# Swaps in an antibody Fv against the NEDD4-binding protein 2 Smr domain

The target is the Smr domain of human NEDD4-binding protein 2: LDLHGLHVDEALEHLMRVLEKKTEEFKQNGGKPYLSVITGRGNHSQGGVARIKPAVIKYLISHSFRFSEIKPGCLKVMLK

The starting heavy (HC) and light (LC) chains, each numbered sequentially: VH: QVQLVQSGAEVKKPGASVKVSCKAFGYTFTRSYIHWVRQAPGQGLEWVGWISAYYGIINYAQKFQGRVTMTRDTSISTAYMELSRLRSDDTAVYYCARQPATRLLLDIWGQGTMVTVSS VL: DIQMTQSPSSVSASVGDRVTIACRASESIIDFLNWYQQRPGKAPQLLIYAASSLFSGVPSRFSGSGSGTDFTLTINSLQPEDFATYYCQQSFLLSETFGGGTKLEIK

Computed backbone of the complex, before any changes:
Amino acid sequence: LDLHGLHVDEALEHLMRVLEKKTEEFKQNGGKPYLSVITGRGNHSQGGVARIKPAVIKYLISHSFRFSEIKPGCLKVMLK
Amino acid sequence: QVQLVQSGAEVKKPGASVKVSCKAFGYTFTRSYIHWVRQAPGQGLEWVGWISAYYGIINYAQKFQGRVTMTRDTSISTAYMELSRLRSDDTAVYYCARQPATRLLLDIWGQGTMVTVSS
Amino acid sequence: DIQMTQSPSSVSASVGDRVTIACRASESIIDFLNWYQQRPGKAPQLLIYAASSLFSGVPSRFSGSGSGTDFTLTINSLQPEDFATYYCQQSFLLSETFGGGTKLEIK
């Protein structure tokens, strides 16, 4: 799931919808137990795209998703 | 219409507990957080904590840790805040406020619940 | 926790004036800053989110600016209904915080 370049509200809406869909698919049919999420790096930007990564991380923690950063700007989110 | 409706005013003695309710109307309750914010007479807004409506995950302000309990009942779209071991400086209006799950803002506020703690 | 400091604590101004209110965060919150208006005896209402985005239905005389640690709310052409207390709020951390408020008095 690629969220980079989106507005924060758009990114979170997209993230919520995809996580709901993928979680349901995983429960019903198995498959990959995770979702890859591209946020962009955030660490180098003083404005624009710097906002997506912190907002996504806050969302994931607030909804009790486990995750890790597998490379700069990419999160591996465990499905529940 | 989207709204939050809180339970009525309460008068309590020091050492008692109070439980305030916040019922949501007109939107998908589980796609939100409910924040609790209090305001002592003549004072500013003080954040107490939030609860995620879907998962029941909580985050309390450190000041209230150990005295506050936030819960919700998704079957009736209602959030609760319970504050224990009340003291006179807990006298305040207690607001609930909605954060939509995909926004970083509080867009709908309840009418407030006055809690008065007096001997 | 992030401390939010508002200044001034109160301001007196006339209808038609331009008023600015400052909010400072103890550490960077990027642009995760909201402004609320509270009229006497009423619940707060959202004015501005993400430092500068005007919430739906809010008059265009309100504007917000800033990023990092320093933020301002500006009211152009002050109206009688703008008599209220204004609060900033950071939404960057899980533990959220409000500023102490700025009371705006209008003649």

Every structure and binding effect here is computed rather than measured.

## Trial 1: LC S95N

Problem: LC Ser95, in CDR-L3, has no stable contact with the target. Does swapping it for asparagine matter?

Solution: The swap is predicted to impair binding and is dropped. Asn95 also stays unengaged, while packing against target Asp9 and Arg51 thins, suggesting an indirect effect on neighbouring loops.

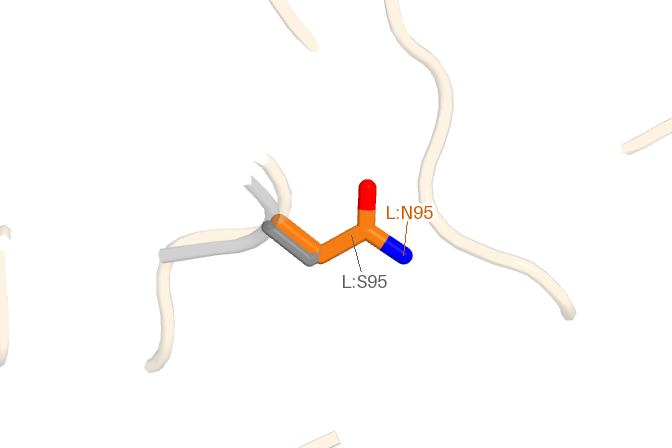
LC S95N, with the old side chain gray and the new orange; target residues, otherwise blue, are too distant to appear. Throughout, dashed lines are the polar contacts of just the one model drawn; a bond that most other predictions lack is treated as absent in the text.

## Trial 2: HC Y55K

Problem: HC Tyr55, in CDR-H2, rests against target His63 and Lys80, hydrogen bonding to the latter. How does lysine fare?

Solution: It comes out far behind in the prediction and is discarded. No reliable pose emerges; lysine probably forfeits the ring's packing and repels target Lys80.

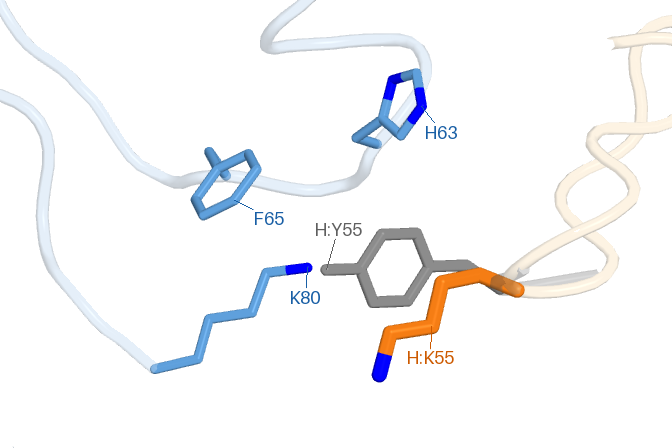
HC Y55K with target His63, Phe65 and Lys80.

## Trial 3: LC D31Q

Problem: LC Asp31, in CDR-L1, forms a salt bridge with target Arg51. What happens with glutamine?

Solution: A large predicted loss rules it out. The complex cannot be modelled with confidence, plausibly because a neutral amide cannot replace the charge pairing.

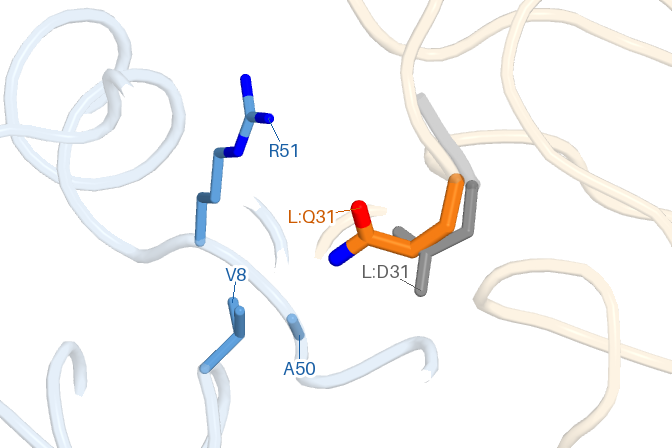
LC D31Q with target Val8, Ala50 and Arg51.

## Trial 4: HC R31Y and LC L94E

Problem: HC Arg31, in CDR-H1, touches target Met16 and pairs with Glu20, while LC Leu94 meets target Ile61. What do tyrosine and glutamate, respectively, bring?

Solution: The pair is expected to reduce affinity sharply and is dropped. The pose is uncertain. Losing a salt bridge or charging a hydrophobic contact could each be responsible.

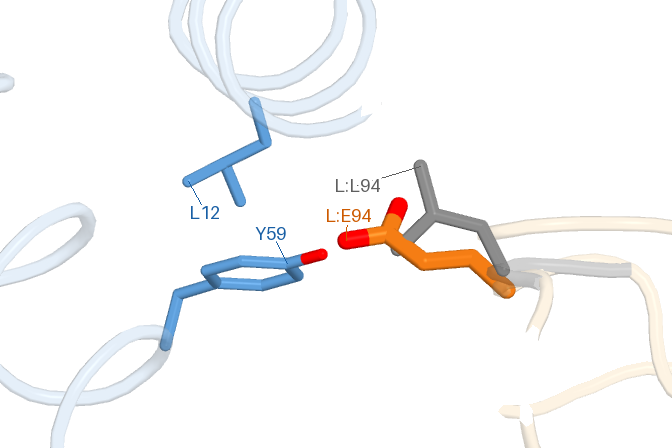
LC L94E with target Leu12 and Tyr59, the old binder overlaid on the new pose.

## Trial 5: HC Y54K

Problem: HC Tyr54, in CDR-H2, makes no consistent target contact. How does lysine compare?

Solution: This swap is predicted to improve binding and enters the working design. Lys54 finds no steady partner either, and HC Ile57 loses touch with target His63, so the contacts leave the gain unexplained.

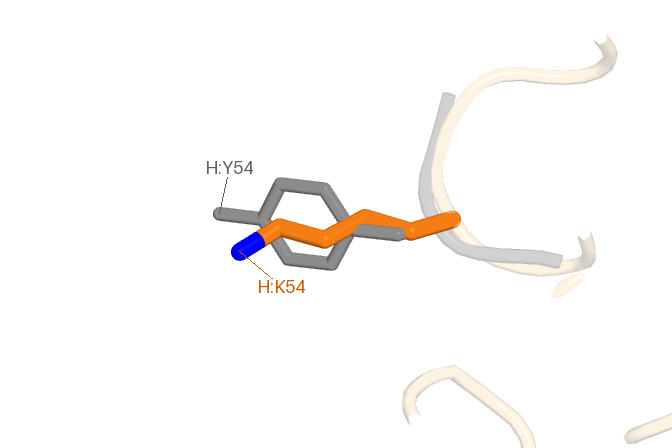
HC Y54K, with no target residue near enough to draw.

## Trial 6: HC T102N

Problem: HC Thr102, in CDR-H3, nestles against Leu12, Glu13 and Met16 on a target helix and hydrogen bonds to Glu13. What does asparagine do here?

Solution: It is predicted to be strongly deleterious, so threonine stays. There is no trustworthy pose to inspect, but asparagine may lack the compact, branched shape this site suits.

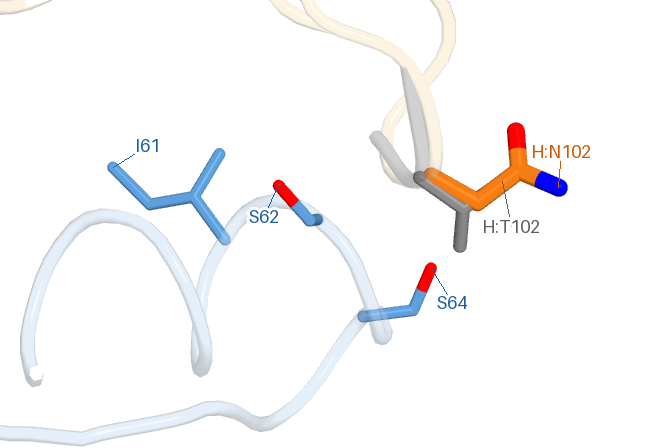
HC T102N with target Ile61, Ser62 and Ser64, the old binder overlaid on the new pose.

## Trial 7: HC T102M

Problem: HC Thr102's target partners include the hydrophobic Leu12 and Met16. What about methionine?

Solution: The predicted loss is again large, and threonine remains. The binder finds no convincing placement. With both polar and hydrophobic replacements disfavored, threonine's size and shape probably matter.

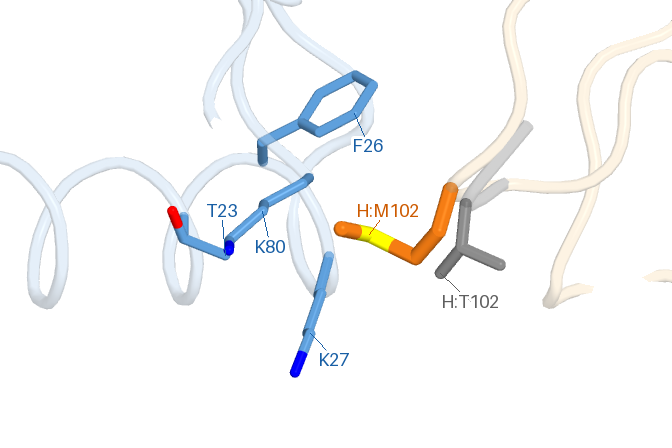
HC T102M with target Thr23, Phe26, Lys27 and Lys80, the old binder overlaid on the new pose.

## Trial 8: HC Y33H and LC S91R

Problem: HC Tyr33, in CDR-H1, lies against target Ser62 and hydrogen bonds to His63; LC Ser91's backbone bonds to target Lys58. What follows from histidine and arginine, respectively?

Solution: Together they are predicted to impair binding severely, and neither is kept. The pose is unreliable. The smaller ring may lose contacts, or arginine may repel target Lys58; this trial cannot separate the two.

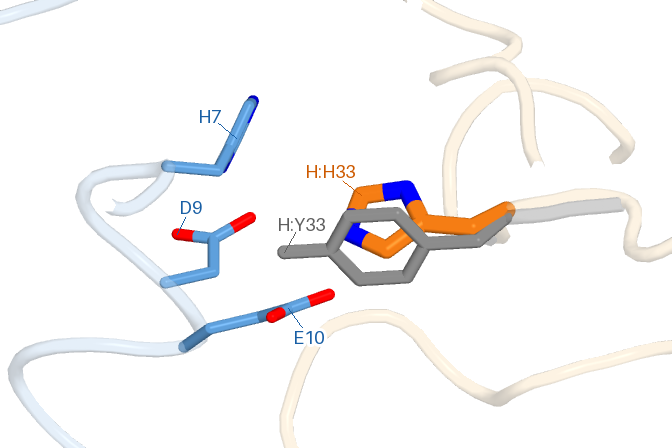
HC Y33H with target His7, Asp9 and Glu10, the old binder overlaid on the new pose.

## Trial 9: HC A101F and LC L93S

Problem: HC Ala101, in CDR-H3, only grazes target Met16, Tyr59 and His63, and LC Leu93's backbone hydrogen bonds to target Lys58. How do phenylalanine and serine, respectively, fare?

Solution: The pair comes out ahead in the prediction, and both join the working design. Phe101 packs against target Met16 and His63, while Ser93 keeps the backbone bond, though HC Thr102 loses its bond to target Glu13. The ring plausibly fills spare room, but neither swap is tested alone.

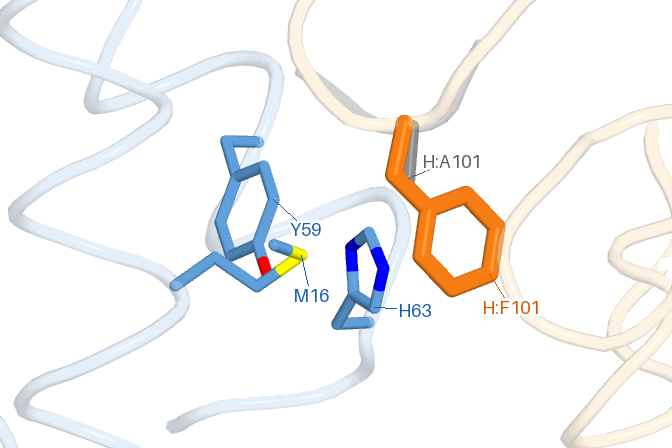
HC A101F with target Met16, Tyr59 and His63.

## Trial 10: LC S93G

Problem: LC Ser93, in CDR-L3, holds target Lys58 through its backbone. What if it becomes glycine?

Solution: The swap is predicted to be neutral, and serine stays. Glycine makes the same bond, as leucine does, so the side chain seems to matter little to that contact.

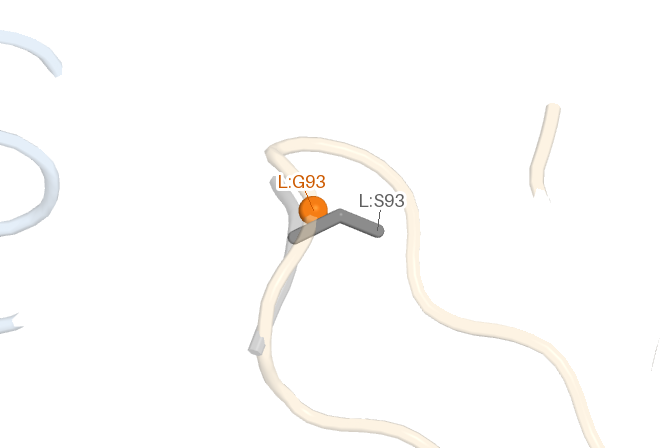
LC S93G, with no target residue near enough to draw.

## Trial 11: HC Y33L and LC S93G

Problem: HC Tyr33 sits against target Ser62 and His63, and LC Ser93 bonds to target Lys58. What happens with leucine and glycine, respectively?

Solution: The combination is expected to reduce affinity and is set aside. Gly93 retains its bond, but Leu33 makes no lasting contact, and HC Phe101 slips off target Met16. Since S93G alone appears neutral, losing tyrosine is the likely cause.

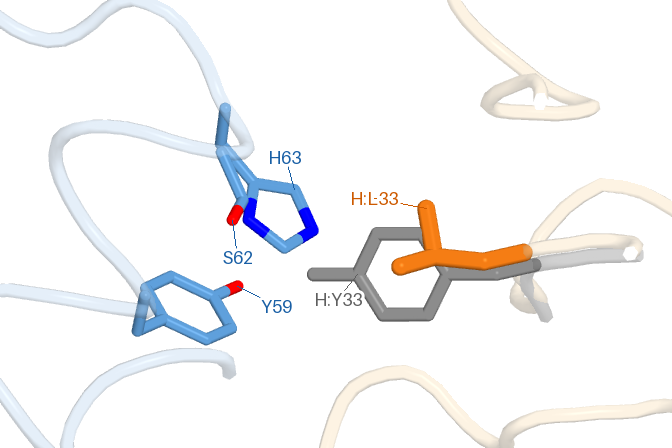
HC Y33L with target Tyr59, Ser62 and His63.

## Trial 12: LC F92Y

Problem: LC Phe92, in CDR-L3, leans on target Pro54. What does tyrosine's added hydroxyl change?

Solution: Predicted binding is about the same, so phenylalanine remains. Tyr92 only brushes target Pro54 and Lys58, and its hydroxyl apparently finds no useful partner.

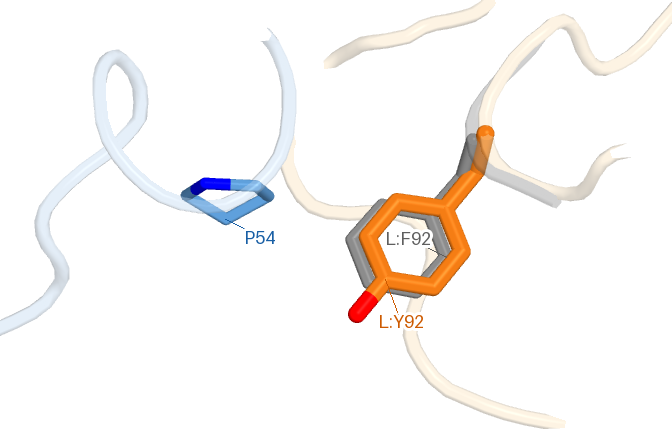
LC F92Y with target Pro54.

## Trial 13: HC F101W

Problem: HC Phe101 spans target Met16 and His63. How does the larger tryptophan compare?

Solution: It comes out level in the prediction and is not adopted. Trp101 touches the same residues, while contacts elsewhere are both gained and lost. The site seems to accept either ring without rewarding extra bulk.

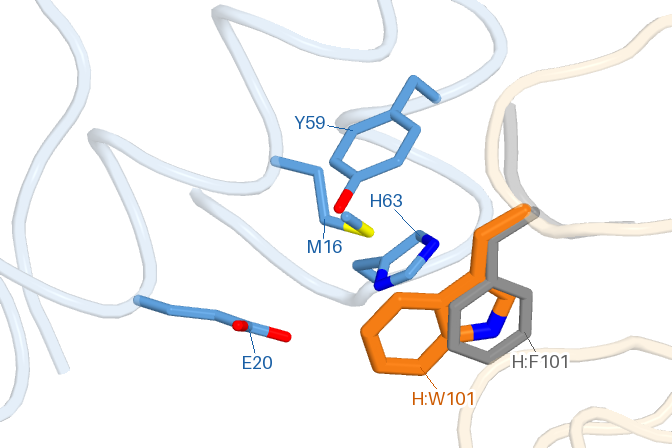
HC F101W with target Met16, Glu20, Tyr59 and His63.

## Trial 14: HC S52N

Problem: HC Ser52, in CDR-H2, has no regular partner on the target. What does asparagine do?

Solution: It is expected to enhance affinity greatly and joins the working design. Asn52 hydrogen bonds to the backbone of target Ser62. HC Tyr33 also gains a bond to Ser62, and HC Tyr55 and Ile57 add packing against target Lys80 and Ser64, respectively. The longer amide probably reaches where serine cannot, settling the surrounding loop.

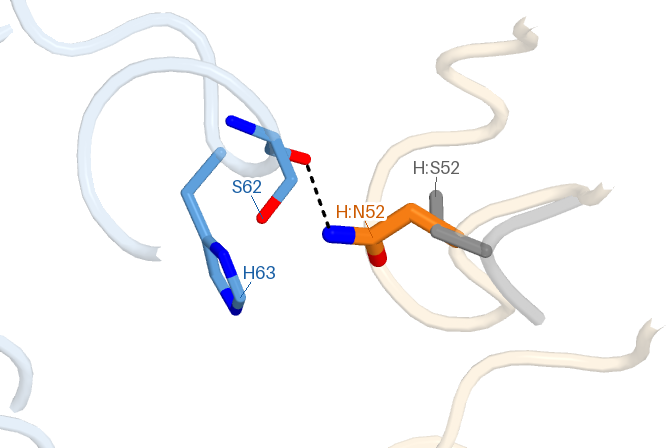
HC S52N with target Ser62 and His63.

## The final design

The best design carries HC S52N, Y54K and A101F with LC L93S, and comes out far ahead of the start in the prediction. In its confidently modelled interface, HC Lys54 forms a salt bridge with target Glu20, a contact absent when that swap first appears.

Final sequences: VH: QVQLVQSGAEVKKPGASVKVSCKAFGYTFTRSYIHWVRQAPGQGLEWVGWINAKYGIINYAQKFQGRVTMTRDTSISTAYMELSRLRSDDTAVYYCARQPFTRLLLDIWGQGTMVTVSS VL: DIQMTQSPSSVSASVGDRVTIACRASESIIDFLNWYQQRPGKAPQLLIYAASSLFSGVPSRFSGSGSGTDFTLTINSLQPEDFATYYCQQSFSLSETFGGGTKLEIK

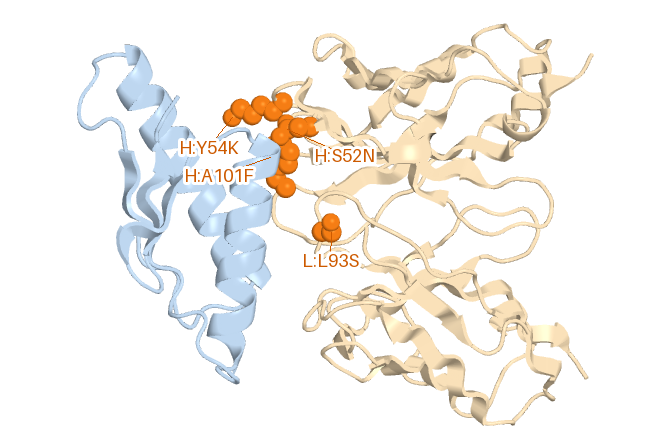
The final complex, target pale blue and binder pale orange, with side chains that differ from the start as orange spheres.

## What this target wants from a binder

Around target Ser62 and His63, the predictions favor tyrosines at HC 33 and 55 and an asparagine at HC 52 that reaches the target's backbone. Beside target Met16, they favor compact threonine at HC 102 and accept phenylalanine or tryptophan at HC 101.

Complementary charges complete the modelled interface: HC Arg31 and Lys54 face target Glu20, HC Arg103 faces target Asp9, and LC Asp31 and Glu96 face target Arg51 and Lys58, respectively. The backbone at LC 91 and 93 also holds Lys58, and LC 92 tolerates phenylalanine or tyrosine near target Pro54.

The predictions argue against neutralizing LC Asp31, lengthening HC Thr102, replacing the rings at HC 33 or 55, or placing asparagine at LC 95. New charges at LC 91 or 94 and removal of HC Arg31 are also suspect, though that evidence comes only from paired swaps.